# Mutating an antibody Fv against the major cold shock protein

The target, major cold shock protein: MAVGTVKWFNAEKGYGFIAPEDNSADVFVHFSAIQGNGFKELQENDRVEFETQDGPKGLQAANVTKL

The starting antibody Fv: VH: QVQLVQSGAEVKKPGASVKVSCKASGYTFTDYSINWMRQAPGQGLEWMGWILPSSGKTTYADKFQGRVTFTLDTSISTAYMELSRLRSDDTAVYYCARRDIETYGGFAYWGQGTLVTVSS VL: DVVMTQSPLSLPVTLGQPASISCRSSQSLLLTPTYTLLHWYLQKPGQSPQLLIYLASNRASGVPDRFSGSGSGTDFTLKISRVEAEDVGVYYCMQALEDPDTFGQGTKLEIK

Predicted structure:
Amino acid sequence: MAVGTVKWFNAEKGYGFIAPEDNSADVFVHFSAIQGNGFKELQENDRVEFETQDGPKGLQAANVTKL
Amino acid sequence: QVQLVQSGAEVKKPGASVKVSCKASGYTFTDYSINWMRQAPGQGLEWMGWILPSSGKTTYADKFQGRVTFTLDTSISTAYMELSRLRSDDTAVYYCARRDIETYGGFAYWGQGTLVTVSS
Amino acid sequence: DVVMTQSPLSLPVTLGQPASISCRSSQSLLLTPTYTLLHWYLQKPGQSPQLLIYLASNRASGVPDRFSGSGSGTDFTLKISRVEAEDVGVYYCMQALEDPDTFGQGTKLEIK
Repeated sequence: MAVGTVKWFNAEKGYGFIAPEDNSADVFVHFSAIQGNGFKELQENDRVEFETQDGPKGLQAANVTKL
Repeated sequence: QVQLVQSGAEVKKPGASVKVSCKASGYTFTDYSINWMRQAPGQGLEWMGWILPSSGKTTYADKFQGRVTFTLDTSISTAYMELSRLRSDDTAVYYCARRDIETYGGFAYWGQGTLVTVSS
Repeated sequence: DVVMTQSPLSLPVTLGQPASISCRSSQSLLLTPTYTLLHWYLQKPGQSPQLLIYLASNRASGVPDRFSGSGSGTDFTLKISRVEAEDVGVYYCMQALEDPDTFGQGTKLEIK
């Protein structure tokens, strides 16, 4: 599990990016990775806990929980 | 595997309406928006808007606001686009499309297109 | 809206020769140092568009390695190292940073 801050999230497109606290590469997040019924959207500067998965050309988030 | 299958070609007169269907399969319908694009003969692709099946929320491109309506039938995983008060310049191929996580939001899945011809 | 400008609009190419297509956006598409939300599509004659390149430089699944994308910020290039007959069609760039998503005018590649 990693922790980071939401850099950008486009609710209309359903995706965005998380900046990890350890300054590693930004991680793509799709709304389907967000846990919980009331938290299908993220906002800029939200602090989140997440798992990192390798995508074909970059990191993707899974099991994203708003802190 | 993800598939989007659209309804067949339509011929309409000016002033009429058209309703194009887009049936989705191979994924959880409520997880992704359905985007609609069109392409007039000899012209490029034009984004029309999207609908999110989980909530029914819609966004329409400004030029179509007031003439286009997106609807759903979630029981059959189908999205609909209805365009009213048709004009000859609405003649186009209409597409539904879905973004993909593995291509970072690129439109990896497209319906086969529905030709709508508006002629007097 | 972000304006996407492609050049050339018509590109006749001899089989086996390289091809290059330019795409310029009216504003930077650089979201982070790592990610540029610029995608390329190919629409073969009579077919729906298909995703070719995502995030400016990454080939979609099944796309041959003769296709490559490059660029950042506002200037982007799609290259085909050796054009084959199956590459005929219209190539579109698309930005996905700002609403609405916007496409370039298209570049029609044909064999001369």

Antibody residues carry the prefix HC for the heavy chain or LC for the light chain, and residues without a prefix belong to the target. Numbering runs sequentially along each chain shown. Nothing here is measured experimentally; all structures and binding effects are computational predictions.

## The site

The target presents a largely aromatic surface, with Trp8, Tyr15, Phe17, Phe28 and His30 on its strands and Phe31 in a helix. Its loops supply charged side chains, including Lys57 and the adjacent pair Glu12 and Lys13.

In the starting model, CDR-L1 covers Trp8, Tyr15 and Phe17, while the heavy chain meets Phe28, His30, Phe31 and Glu12. Lys13 forms salt bridges with LC Asp99 and LC Asp101 but also lies near the positive HC Arg99. Each variant is built on, and compared with, the best design so far, called the template.

## HC L52F and HC S54Y

The HC L52F and HC S54Y variant is predicted to gain affinity for the target. Both positions lie in CDR-H2. HC Phe52 rests against Phe31, as the leucine does. Where HC Ser54 has no stable contact, the longer tyrosine reaches Phe31, Phe39 and Lys40 and hydrogen bonds to the Lys40 backbone. The added aromatic surface plausibly helps, although the two mutations cannot be judged separately. Both enter the template.

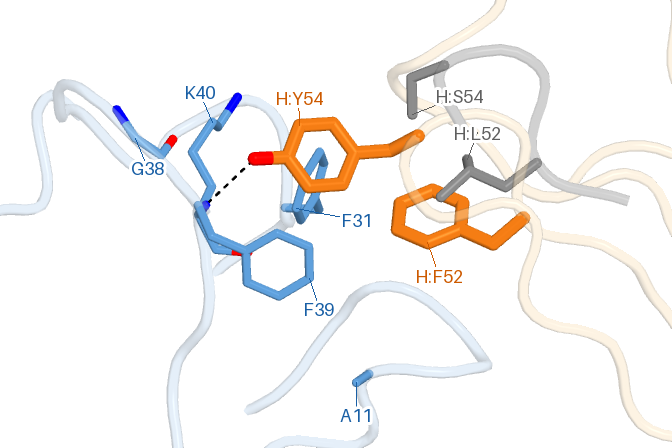
HC L52F and HC S54Y near Phe31, Phe39 and Lys40, with old side chains in gray, new ones in orange and target residues in blue. Each close-up shows one of several predicted models, with close polar atoms joined by dashes; only those that persist from model to model count as bonds in the text.

## HC I101R and LC T32N

HC I101R and LC T32N, when placed in the template, favorably shift predicted binding. In CDR-H3, HC Ile101 lies against Phe28 and His30, its backbone bonded to Gln60. The arginine instead runs along Glu12, Lys13, Gly14, Phe31 and Phe39, hydrogen bonding to the Lys40 backbone and, through its own backbone, to His30. In CDR-L1, LC position 32 trades Asp26 for Phe17.

The whole pose moves: HC Ser33 engages Glu12, HC Asp31 meets Phe39, and HC Phe52 leaves Phe31. The gain may reflect either mutation or both, and both are carried forward.

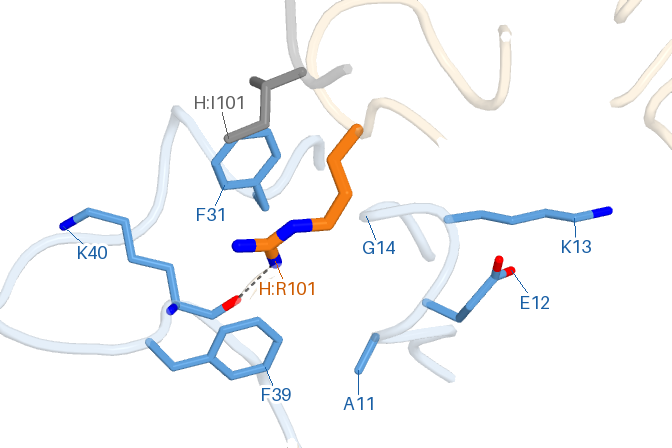
HC I101R among Glu12, Lys13, Phe31, Phe39 and Lys40, with the old binder superimposed on the new pose.

## HC R99W and HC R101V

The HC R99W and HC R101V variant is predicted to bind far less avidly than the template. In the template's CDR-H3, HC Arg99 lies along Glu12 and Lys13 and forms a salt bridge with the glutamate. Tryptophan cannot supply that charge, and valine lacks the reach and side-chain hydrogen bonding of HC Arg101. Either loss could matter, but the variant yields no reliable complex to inspect. The template stands.

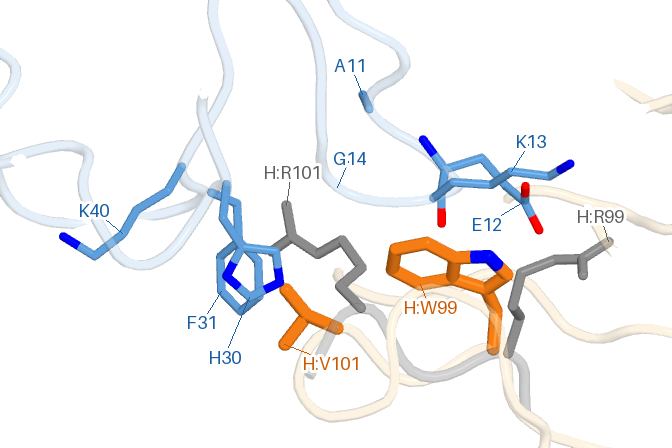
HC R99W and HC R101V superimposed on the template's pose, near Glu12, Lys13, His30 and Phe31.

## HC N35R and LC L37Y

The computed outcome of HC N35R with LC L37Y is a large loss of binding. HC Asn35 in CDR-H1 only grazes Glu12, whereas arginine forms a salt bridge with it and brings positive charge close to Lys13. LC Tyr37 in CDR-L1 keeps the leucine's contact with Tyr15. Meanwhile, HC Arg99 and HC Arg101 lose their packing against Glu12, and LC Leu31 leaves Trp8. Crowding or charge repulsion may outweigh the new bridge. Neither mutation is kept.

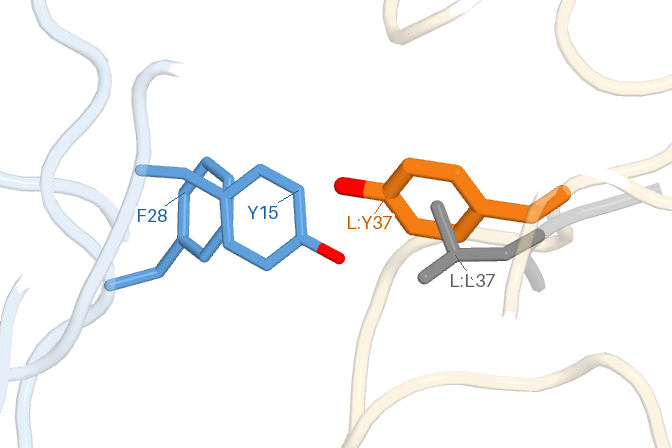
LC L37Y beside Tyr15 and Phe28.

## HC S33Y and HC R99G

According to the prediction, HC S33Y with HC R99G makes the antibody worse at holding the target. The CDR-H1 tyrosine touches Ala11, Glu12 and Phe39 but gives up the serine's hydrogen bond to Glu12. Glycine removes the HC Arg99 salt bridge to the same residue, and HC Phe52 loses contact with Ala11 and Glu12. Depriving the carboxylate of polar partners is a plausible cause, to which both mutations could contribute. The template is unchanged.

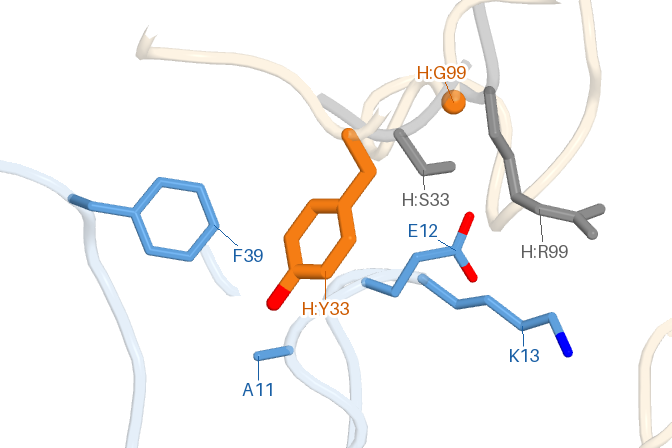
HC S33Y and HC R99G beside Ala11, Glu12, Lys13 and Phe39.

## LC L97G

Against the target, the LC L97G variant is predicted to perform on par with the template. Leucine and glycine at this CDR-L3 position both make only marginal contact with Lys13, suggesting that the side chain contributes little. A salt bridge between LC Asp101 and Lys13 returns without evident benefit. The template keeps its leucine.

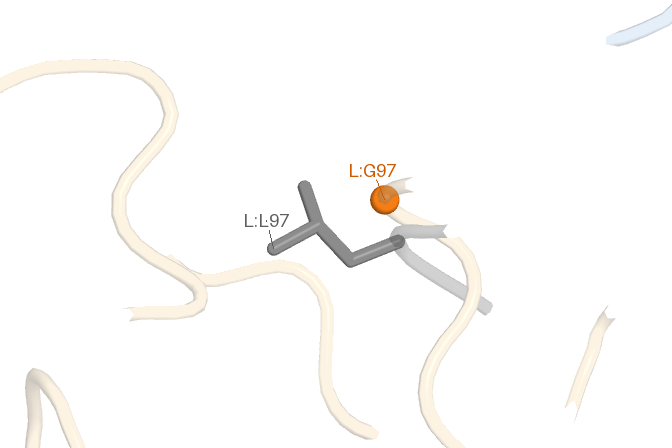
LC L97G, with no target residue near enough to be drawn.

## LC D101W

The LC D101W variant is expected to lose much of its affinity for the target. LC Asp101, in CDR-L3, only brushes Lys13 in the template, and the variant cannot be placed on the target with confidence. So slight a contact does not explain so large an effect, though a bulky indole may simply not fit here. The aspartate stays.

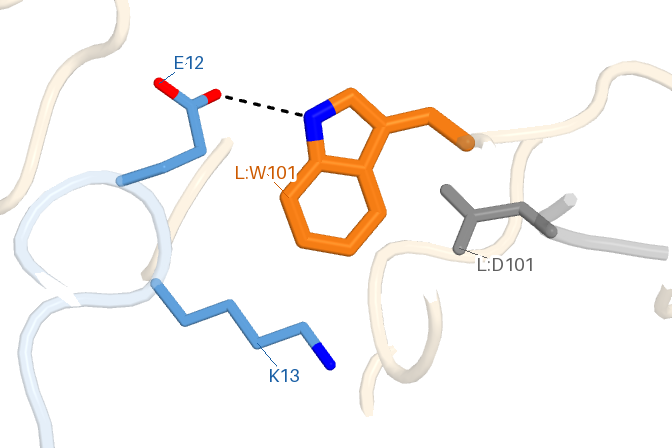
LC D101W near Glu12 and Lys13.

## HC F52T

HC F52T, when placed in the template, unfavorably shifts modelled binding. In the current pose, HC Phe52 lies across Ala11, Glu12 and Phe39, whereas threonine scarcely reaches Glu12. Nearby, HC Tyr54 loses its packing and hydrogen bond with Glu41. The ring thus appears both to cover target surface and to support its neighbors' contacts. Salt bridges from LC Asp99 and LC Asp101 to Lys13 do not make up the difference, and phenylalanine is retained.

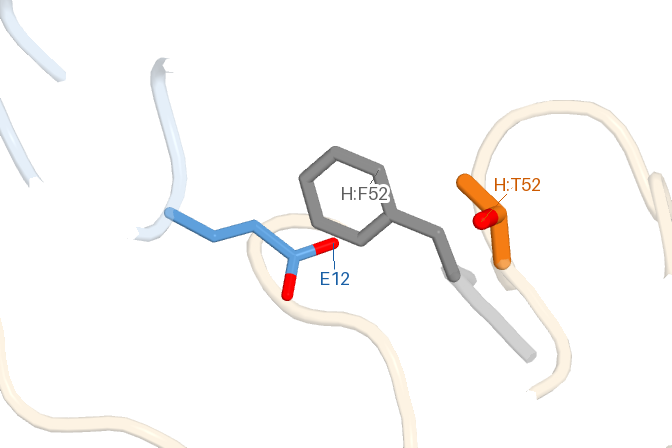
HC F52T beside Glu12, with the old binder superimposed on the new pose.

## HC R101Y and HC Y104H

The HC R101Y and HC Y104H variant is expected to bind much less avidly than the template. In the template, HC Arg101 spans the surface from Glu12 to Lys40, while HC Tyr104, also in CDR-H3, nestles against Tyr15, Phe28 and His30. The mutations remove a flexible cation and shrink an aromatic side chain. No dependable binding geometry emerges, and the share of each mutation is unknown. Both are discarded.

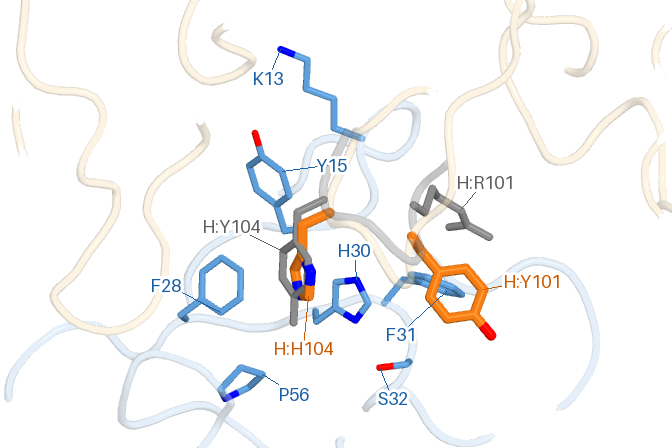
HC R101Y and HC Y104H superimposed on the template's pose, near Tyr15, Phe28, His30 and Phe31.

## HC R101W and HC E102I

The predicted outcome of HC R101W with HC E102I is a severe loss of binding. In the template, both CDR-H3 residues touch Phe31. Hydrophobic replacements might seem suited to that ring, but a rigid indole is unlikely to reproduce the arginine's extended path to the Lys40 backbone. This remains conjecture, since the variant's placement is uncertain and the isoleucine is not tested alone. The template stands.

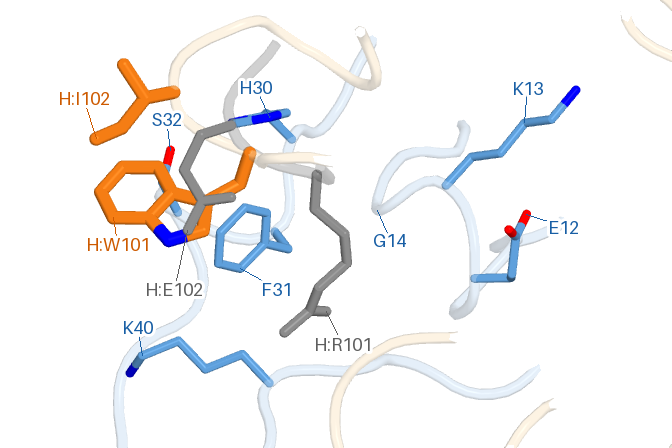
HC R101W and HC E102I superimposed on the template's pose, near Glu12, His30, Phe31 and Lys40.

## LC A96D

According to the prediction, LC A96D leaves the antibody about as good at holding the target. LC Ala96 in CDR-L3 hydrogen bonds to Lys13 through its backbone. Aspartate preserves that bond and adds packing and a salt bridge, but hydrogen bonds from LC Tyr35 to Gln60 and from LC Ser57 to Lys57 disappear. Those losses, or the cost of stripping water from the charges, may cancel the benefit. Alanine remains.

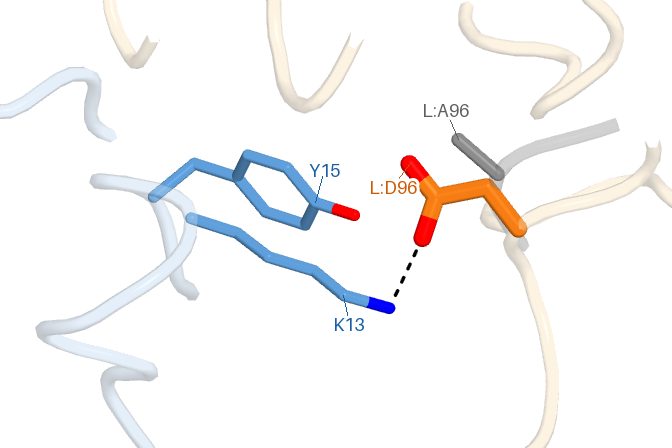
LC A96D beside Lys13 and Tyr15.

## LC A96Y

Against the target, the LC A96Y variant is computed to perform far worse than the template. It gives no trustworthy pose, so the fate of the backbone bond to Lys13 is unknown. Because alanine and aspartate are both tolerated, limited room for a large ring is a reasonable inference. The mutation is dropped.

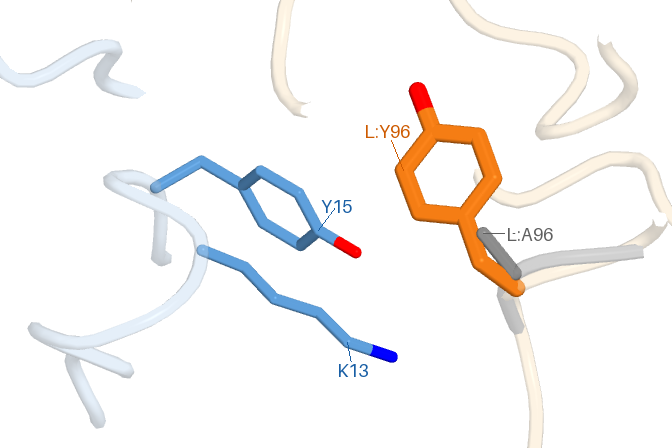
LC A96Y superimposed on the template's pose, beside Lys13 and Tyr15.

## HC R101D

The HC R101D variant is predicted to lose a great deal of affinity. The arginine's broad network gives way to packing on His30 and a backbone bond to Gln60, much like the earlier isoleucine. The pose shifts, separating HC Ser33 from Glu12 and HC Asp31 from Phe39, although HC Asp31 gains a salt bridge with Lys40. This single mutation suggests that HC Arg101 anchors the template's orientation. Arginine is kept.

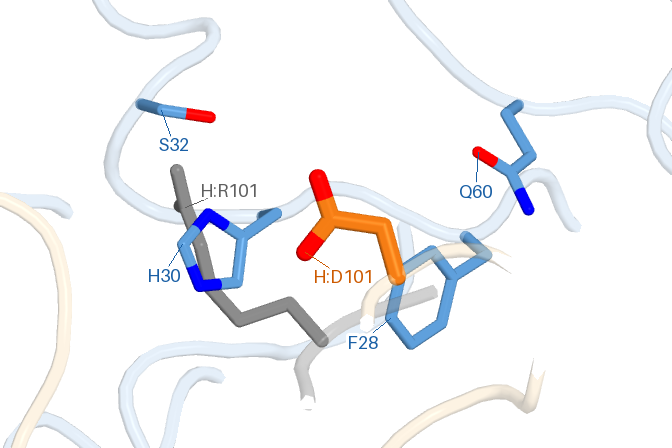
HC R101D near Phe28, His30, Ser32 and Gln60, with the old binder superimposed on the new pose.

## HC R101Y

Placed alone in the template, HC R101Y shifts predicted binding sharply for the worse. Tyrosine settles against Phe28 and His30 with a backbone bond to Gln60. Again the pose moves, and CDR-H1 loses the same contacts with Glu12 and Phe39. Since a large neutral ring fares poorly just as a short acid does, the position probably depends on arginine's combination of length, charge and hydrogen bond donors. The template is unchanged.

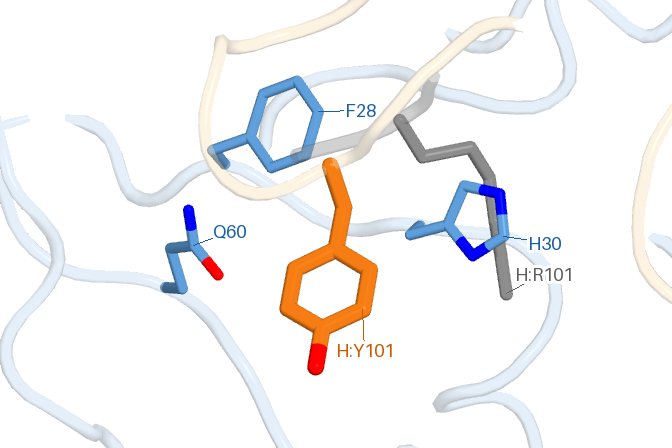
HC R101Y near Phe28, His30 and Gln60, with the old binder superimposed on the new pose.

## LC L31I and LC T34G

The LC L31I and LC T34G variant is predicted to bind more avidly than the template. Both CDR-L1 positions actually lose contacts: isoleucine keeps Trp8, Tyr15 and Phe17 but releases Phe28, and glycine gives up the threonine's packing on Lys57 and its hydrogen bond to that residue's backbone.

The explanation may lie with other residues. LC Asn32 now meets Phe28 and hydrogen bonds to the Leu59 backbone, while LC Asp99 forms a salt bridge with Lys13. The altered branching, glycine's backbone freedom or both may let the loop seat better. Both mutations join the template.

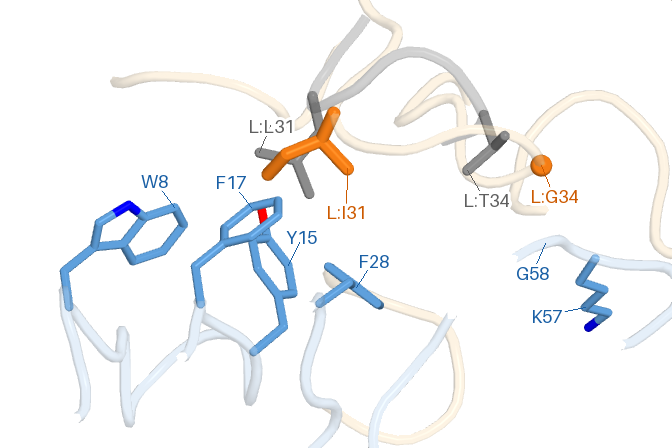
LC L31I and LC T34G near Trp8, Tyr15, Phe17, Phe28 and Lys57.

## LC N58W

The modelled outcome of LC N58W is a gain in binding. LC Asn58 in CDR-L2 hardly reaches Lys57, whereas tryptophan lies against both Pro56 and Lys57. A proline ring and the methylene groups of lysine are good partners for a flat indole, which probably accounts for the improvement. HC Tyr104 also regains contact with Tyr15. The mutation is kept.

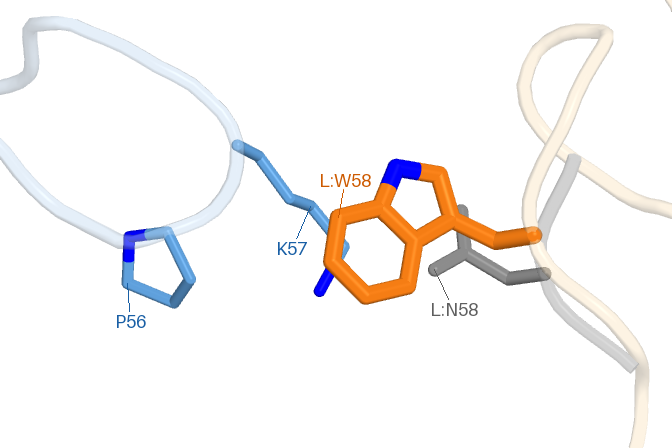
LC N58W beside Pro56 and Lys57.

## The resulting design

The best design combines HC L52F, S54Y and I101R with LC L31I, T32N, T34G and N58W. It is predicted to bind far better than the starting Fv, and its interface is modelled with confidence.

Its sequence: VH: QVQLVQSGAEVKKPGASVKVSCKASGYTFTDYSINWMRQAPGQGLEWMGWIFPYSGKTTYADKFQGRVTFTLDTSISTAYMELSRLRSDDTAVYYCARRDRETYGGFAYWGQGTLVTVSS VL: DVVMTQSPLSLPVTLGQPASISCRSSQSLLINPGYTLLHWYLQKPGQSPQLLIYLASWRASGVPDRFSGSGSGTDFTLKISRVEAEDVGVYYCMQALEDPDTFGQGTKLEIK

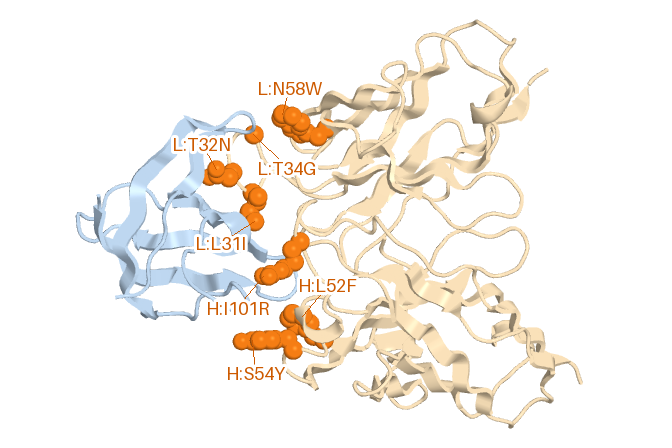
The whole final complex, with the target in pale blue, the antibody in pale orange and side chains that differ from the start as orange spheres.

## What this target asks of a binder

The predictions most clearly favor arginine at HC position 101, where it runs past Phe31 and Phe39 and, in the final model, bonds to the backbones of Ala11 and Lys40. Phenylalanine is preferred to threonine at HC position 52, covering Ala11, Glu12 and Phe39. The favored design also places HC Tyr54 against Phe39 and Glu41 and gives Glu12 polar partners in HC Ser33 and HC Arg99, although the evidence for these comes only from paired mutations.

Over the aromatic strands, the favored arrangement uses hydrophobic and aromatic side chains, namely LC Ile31, LC Tyr35, LC Leu37 and HC Tyr104. LC Asn32 adds a hydrogen bond to the target backbone from a loop that includes LC Gly34. Beside Pro56 and Lys57, the predictions reward a broad tryptophan ring at LC position 58.

They disfavor replacing HC Arg101, placing bulky rings at LC positions 96 or 101, and combining HC Arg35 with LC Tyr37. Extra salt bridges to Lys13 bring no consistent predicted benefit, so a new contact is best judged together with the contacts it displaces.